# Mutating a nanobody against a Pectinatus Lrp/AsnC family regulator

Target, an Lrp/AsnC family transcriptional regulator from Pectinatus: MDNLDIKILYLLKENSRITIKEISKKINLTAPAVKSRINKLVESKLIESFTIKISRSLEKRNLIAFITLFMKTTAHAQLQHFLKNNICVVEAYRISGQGCYLIKVIYENDDELVAFLNNISLYGTHQINTTIEQVK

Starting nanobody, numbered sequentially along the chain: DVQLVESGGGLVQPGGSLRLSCAASESIFSDEQMAWYRQGPGEQRELVAVIDDEEDTLYADSVKGRFTISRDNAKNMVYLLMSNLRPEDTAVYYCNRLGPSPWGQGTQVTVSS

Here is the predicted structure of the unmutated complex.
């Protein structure tokens, strides 16, 4: 991966609808060369996916909470499998301190949040912070 | 949609046993984590037992040593063997995947003399 590939990545990161023509003008490459480089970045998984960000007002699950989980068991593999496959979990990290996880969840209402907390209840105790306002 | 149908509930005396069954309408894939929940009168639904794809189990403290969760993937079945039942175990019991999923109707367990 060279400096031109890096420039292509940043242009796409700013605006994924940027055209190949616009990229080629900005970095002084032919359109076929830009296309070839993008294809290689996708094939090598240096570009992992193309996706969109939808307004949270349109999404069913638009409330955010952060959960710190303190493990009382050694069942890390079972918990990690659950977190990886749960639709409410946006991000999950094993953090410093033995058996601790920080989990970002999205949810629709209090019943859904309570259900999520119930589903992790056998692994340990938790602290929860619901969000008041997103600043960035 | 996979439908889960619970059965095997009933009226039992304290100290008795029941075996609950959960039948899935479609194949339960080997990587799914399955669970039993219960909801007593006026209570929130609580997680009782979990079994993962490697058949490792976890139990709520209130049922540990008395209840046994098991699975038979070839038959698309999950079971809950309940022994030494107490009046406090009276509830509607639900089987589900561990996570947000539609609930079945459940099966009523009543422990009363």
């Amino acid at each position: 991966m060279d400096n031109l590939d890096i420039k292509i990545l940043y242009l796409l990161k700013e605006n994924s609808r940027i055209t190949i023509k616009e990229i080629s003008k900005k970095i002084n490459l032919t359109a076929p060369a830009v296309k070839s480089r993008i294809n290689k970045l996708v094939e090598s998984k240096l570009i992992e996916s193309f996706t969109i960000k939808i307004s949270r007002s349109l999404e069913k699950r638009n409330l955010i909470a952060f959960i710190t989980l303190f493990m009382k068991t050694t069942a890390h593999a079972q918990l990690q499998h659950f977190l990886k496959n749960n639709i409410c979990v946006v991000e999950a990290y094993r953090i410093s301190g033995q058996g601790c996880y920080l989990i970002k969840v999205i949810y629709e209402n209090d019943d859904e949040l309570v259900a999520f907390l119930n589903n992790i209840s056998l692994y340990g105790t938790h602290q929860i912070n619901t969000t008041i306002e997103q600043v960035k | 949609d996979v439908q889960l149908v619970e059965s095997g509930g009933g009226l039992v005396q304290p100290g008795g046993s029941l075996r609950l069954s959960c039948a899935a309408s479609e194949s339960i894939f080997s990587d799914e984590q399955m669970a039993w929940y219960r909801q007593g009168p006026g209570e929130q639904r609580e997680l009782v037992a979990v079994i993962d794809d490697e058949e490792d189990t976890l139990y709520a403290d209130s049922v540990k040593g008395r209840f046994t969760i098991s699975r038979d993937n070839a038959k698309n079945m999950v079971y809950l063997l309940m022994s030494n039942l107490r009046p406090e175990d009276t509830a509607v019991y639900y089987c589900n995947r561990l996570g947000p999923s539609p609930w079945g109707q459940g099966t009523q367990v009543t422990v009363s003399s």

Nothing here was measured: all structures and effects on binding are model predictions.

## 1. L58Y/L98G

In the L58Y/L98G variant, predicted recognition of the target was poorer than in the starting design, which remained the template. The binder's Leu58 (CDR2) had rested against target Thr73, Leu122 and Tyr123, and its Leu98 (CDR3) against Phe82 and Asn119. The variant could not be placed reliably. Tyrosine may have crowded one patch while glycine emptied the other, but their effects could not be separated.

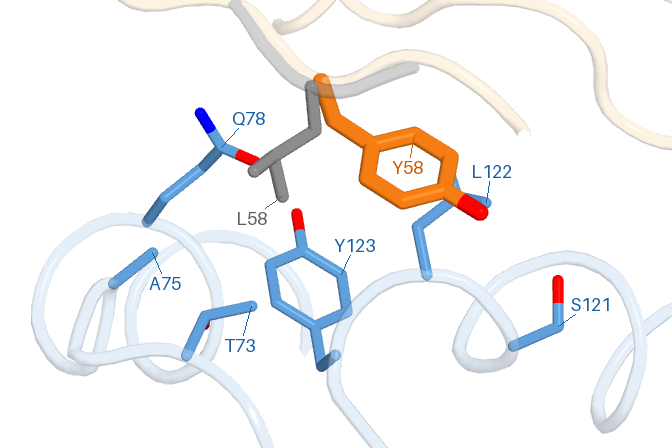
L58Y laid onto the template's pose near target Thr73, Leu122 and Tyr123, with the old side chain gray, the new one orange and target residues blue. These views use one predicted model apiece and draw its polar contacts as dashes; the text follows the consensus of the predictions, so the two can differ.

## 2. L58M

Bearing L58M, the binder was predicted to bind far less strongly than the template. No dependable pose emerged, so methionine's contacts were unknown. It is hydrophobic like leucine, but unbranched and more flexible, which suggested that the patch around target Leu122 and Tyr123 needed a particular shape.

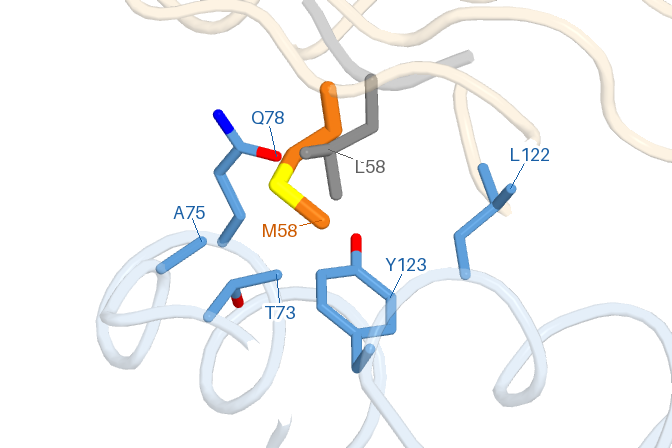
L58M beside target Thr73, Leu122 and Tyr123.

## 3. F29P/Q33N

Computationally, the binder carrying F29P/Q33N bound favorably compared with the template, and replaced it. Both positions lie in CDR1, where neither Phe29 nor Pro29 kept a steady hold on the target. Gln33 had hydrogen-bonded to target His81 and the backbones of Gln78 and Phe82; the shorter Asn33 kept only the Gln78 bond.

Meanwhile, binder Asp31 settled against His81, and Leu98 reached Tyr123. A smaller amide may have allowed closer seating, or proline may have stiffened the loop; this step could not assign the credit.

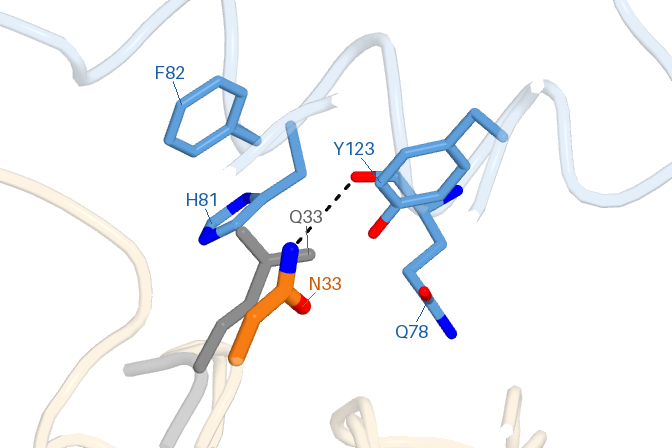
Q33N with target Gln78, His81, Phe82 and Tyr123.

## 4. L58A

Relative to the template, L58A made the predicted interaction far weaker. The model found no convincing arrangement for the complex. A methyl group probably could not cover the surface that leucine had buried on target Thr73, Leu122 and Tyr123.

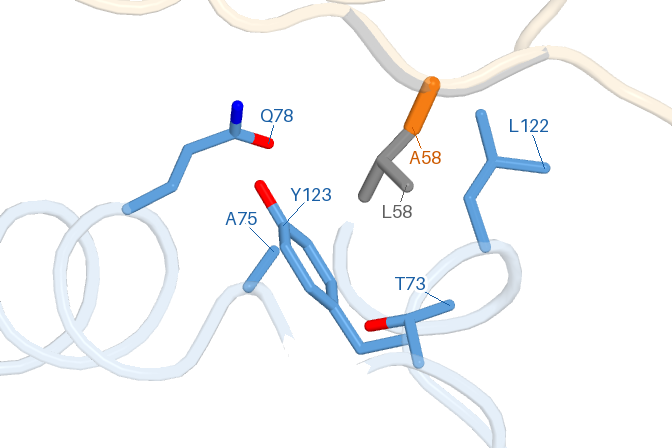
L58A laid onto the template's pose near target Thr73, Leu122 and Tyr123.

## 5. L98E/P100L

Set against the template, L98E/P100L was far inferior in computed binding. In CDR3, Leu98 had nestled against target Phe82, Asn119 and Tyr123, while Pro100 only grazed Asn86, Ile87 and Asn119. The variant's placement was uncertain. Burying a carboxylate beside aromatic rings may have been costly, although losing proline's rigidity could also have contributed.

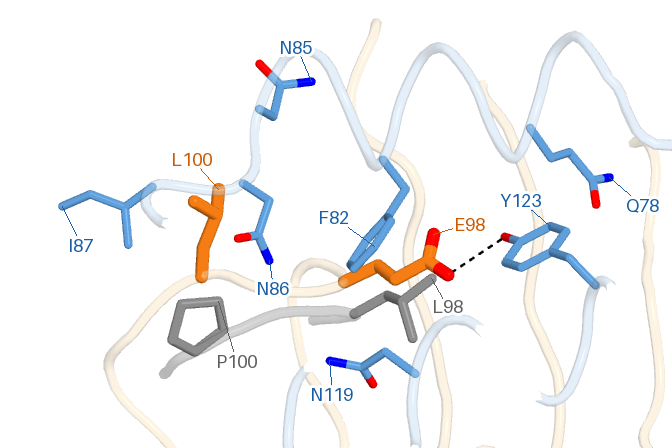
L98E/P100L near target Phe82, Asn86, Ile87, Asn119 and Tyr123.

## 6. N33Y

Given N33Y, predicted binding dropped steeply below the template's. Asn33 had hydrogen-bonded to the backbone of target Gln78, and no trustworthy pose was obtained with tyrosine. The ring was plausibly too large to sit so close to that helix.

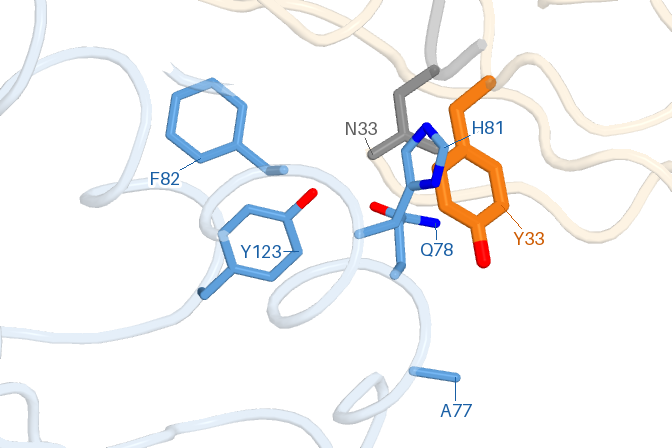
N33Y beside target Gln78, His81 and Phe82.

## 7. L98Q

In the L98Q variant, modelled recognition improved over the template, so the mutation was carried forward. Like leucine, Gln98 lay against target Phe82 and Asn119, but it also hydrogen-bonded to Tyr123 and the Asn119 backbone. Elsewhere, binder Val50 met Gln78, and Asp61 formed a salt bridge with target Lys72.

A neutral amide apparently suited this partly polar site. The glutamate of step 5 had a similar shape, but was charged and could not donate a hydrogen bond to a backbone carbonyl.

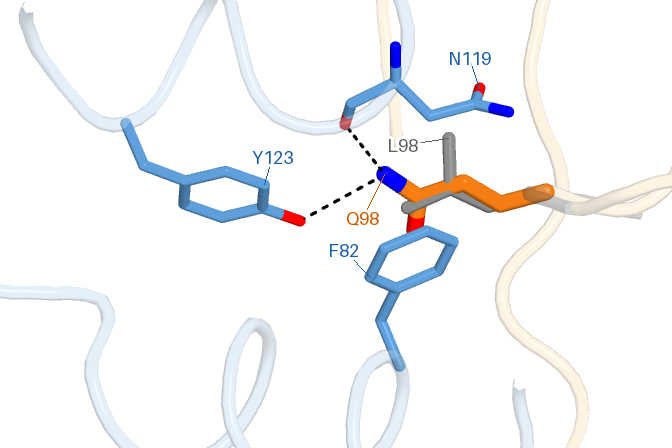
L98Q among target Phe82, Asn119 and Tyr123.

## 8. V50A

Bearing V50A, the binder was expected to bind less strongly than the template, which was kept. Val50 in CDR2 had leaned on target Gln78, whereas alanine only brushed Gln78 and Leu122. Removing valine's methyl branches probably left a gap.

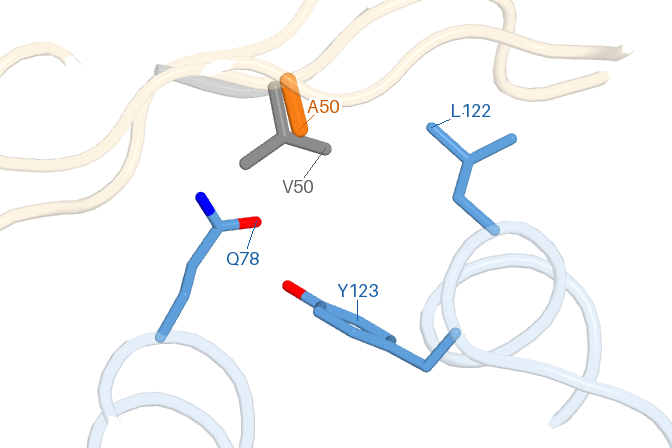
V50A near target Gln78 and Leu122.

## 9. D31E

Computationally, the binder carrying D31E bound comparably to the template and was not adopted. Asp31 had touched target His81 and hydrogen-bonded to it through its own backbone. The longer glutamate scarcely reached His81, and the salt bridge from binder Asp61 to Lys72 disappeared too. Those contacts seemed to contribute little.

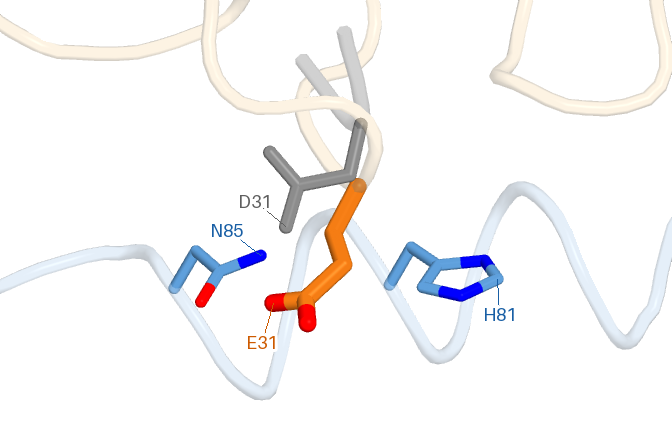
D31E beside target His81 and Asn85.

## 10. D31G

Relative to the template, D31G made the predicted interaction neither stronger nor weaker, so Asp31 stayed. Glycine no longer pressed against target His81 but preserved the backbone hydrogen bond, which needs no side chain. Together with step 9, this suggested a tolerant position.

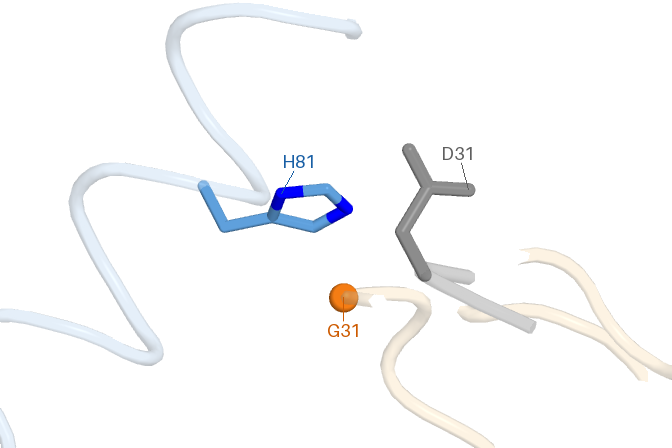
D31G next to target His81.

## 11. D56F

Set against the template, D56F proved far inferior in modelled binding. The backbone of Asp56, in CDR2, had hydrogen-bonded to target Gln78. Phenylalanine lay against Ala75 and Gln78 without that bond. Binder Pro100 gained contact with Ile87, but Gln98 lost its hydrogen bond to Tyr123. The ring may have shifted the whole binder, trading well-aligned polar contacts for less useful packing.

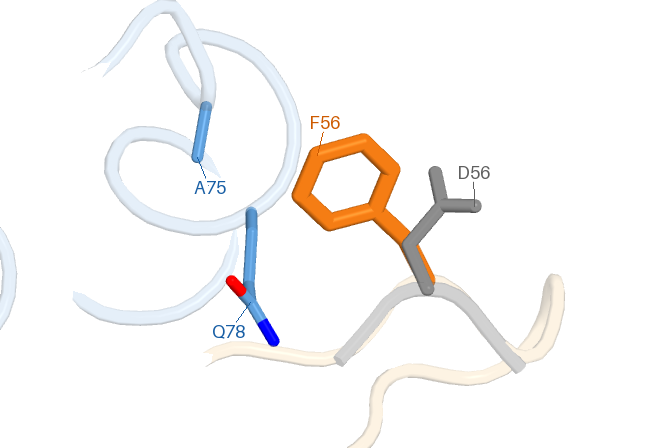
D56F with target Ala75 and Gln78.

## 12. D52S

Given D52S, predicted binding stayed level, and the template was unchanged. Serine at this CDR2 position sat against target Gln78 as aspartate had. A small polar residue seemed sufficient, with no evident need for the charge.

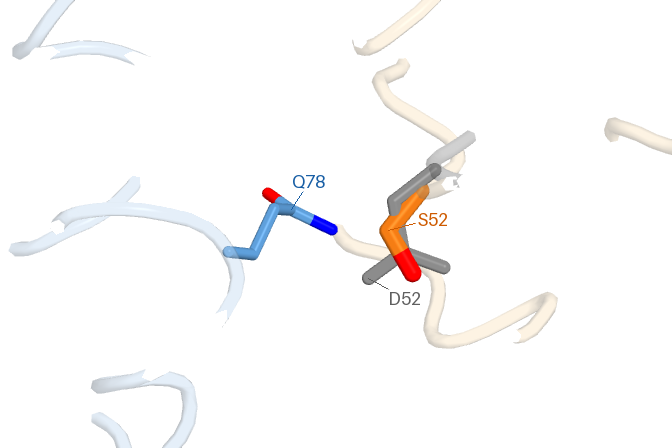
D52S beside target Gln78.

## 13. D56G/Y59N

In the D56G/Y59N variant, computed recognition equalled that of the template, and neither mutation was retained. Gly56 kept the backbone hydrogen bond to target Gln78, while Asn59, like Tyr59 before it in CDR2, only skimmed Leu122. Unless the effects cancelled, the backbone mattered more than the side chain at position 56, consistent with step 11.

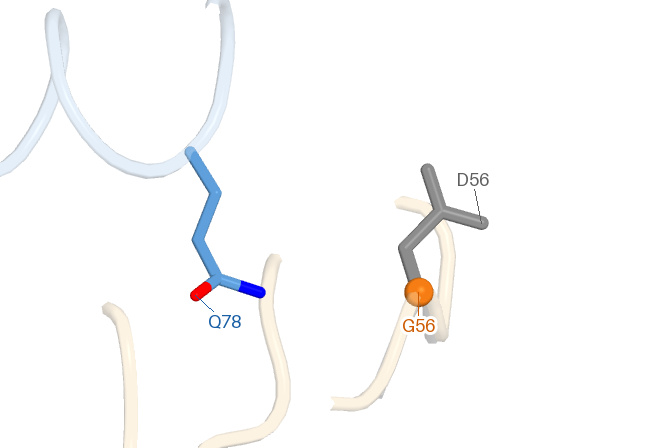
D56G beside target Gln78.

## 14. P100K

Bearing P100K, the binder was predicted to bind more strongly, and it became the template. Pro100 had been in faint contact with target Asn86 and Ile87, and lysine merely grazed Asn85. Binder Asp31 left His81, moving its backbone hydrogen bond to Asn85, and the bridge between binder Asp61 and Lys72 was lost. These contacts did not readily explain the gain; altered CDR3 flexibility or overall charge might have contributed.

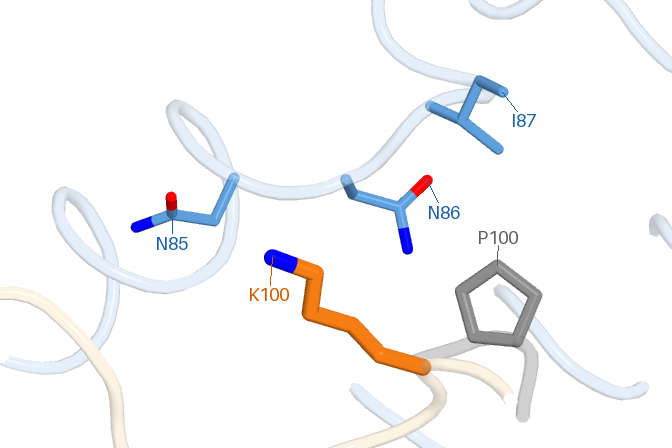
P100K near target Asn85, Asn86 and Ile87.

## 15. N33Q

Computationally, the binder carrying N33Q bound very unfavorably compared with the template, so Asn33 stayed. Glutamine kept the hydrogen bond to the target's Gln78 backbone but leaned on His81 instead of Gln78. Binder Asp31 switched from Asn85 back to His81, and the salt bridge to Lys72 returned. However, binder Leu47 lost its packing against Asn118, as did Val50 against Gln78.

The extra methylene seemed to unseat the binder. Because Pro29 was still present, this reversal showed that asparagine itself was favored, at least in this background.

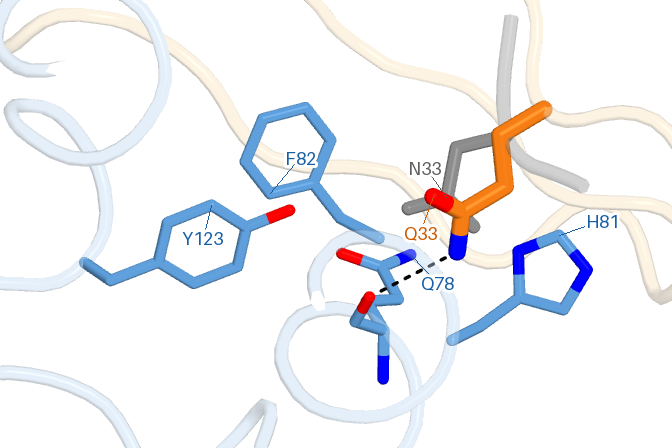
N33Q among target Gln78, His81, Phe82 and Tyr123.

## The resulting design

The best design carried F29P/Q33N/L98Q/P100K. Its predicted binding was far better than the starting nanobody's, although confidence in the modelled interface was only moderate.

Final sequence: DVQLVESGGGLVQPGGSLRLSCAASESIPSDENMAWYRQGPGEQRELVAVIDDEEDTLYADSVKGRFTISRDNAKNMVYLLMSNLRPEDTAVYYCNRQGKSPWGQGTQVTVSS

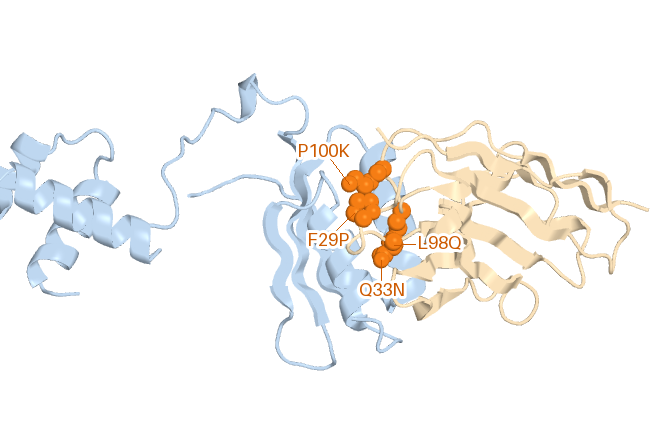
The final complex, with the target pale blue, the binder pale orange and side chains differing from the start as orange spheres.

## What this target wants from a binder

The predictions favored close-fitting side chains against the target helices bearing Gln78 and Phe82, and Asn118 through Tyr123. On the binder, that meant a short amide, Asn33, at the Gln78 backbone; Val50 against Gln78; branched, hydrophobic Leu58 over Thr73, Ala75, Leu122 and Tyr123; and neutral Gln98, resting on Phe82 while hydrogen-bonding to Asn119 and Tyr123.

Binder framework residues Tyr37, Arg45 and Leu47 held target Asn118, Asn119 and Leu122, but were never varied. Lysine was preferred to proline at binder position 100, for unclear reasons, and Pro29 was never tested alone. Positions 31 and 52 tolerated the replacements tried, as did 56 and 59 when shrunk together.

The predictions argued against longer or aromatic side chains at 33, a bulky ring at 56, trimming Val50 or replacing Leu58. Glycine or glutamate at 98 also looked risky, though each came with another mutation. Extra contacts alone were a poor guide: the salt bridge to target Lys72 came and went without tracking predicted binding.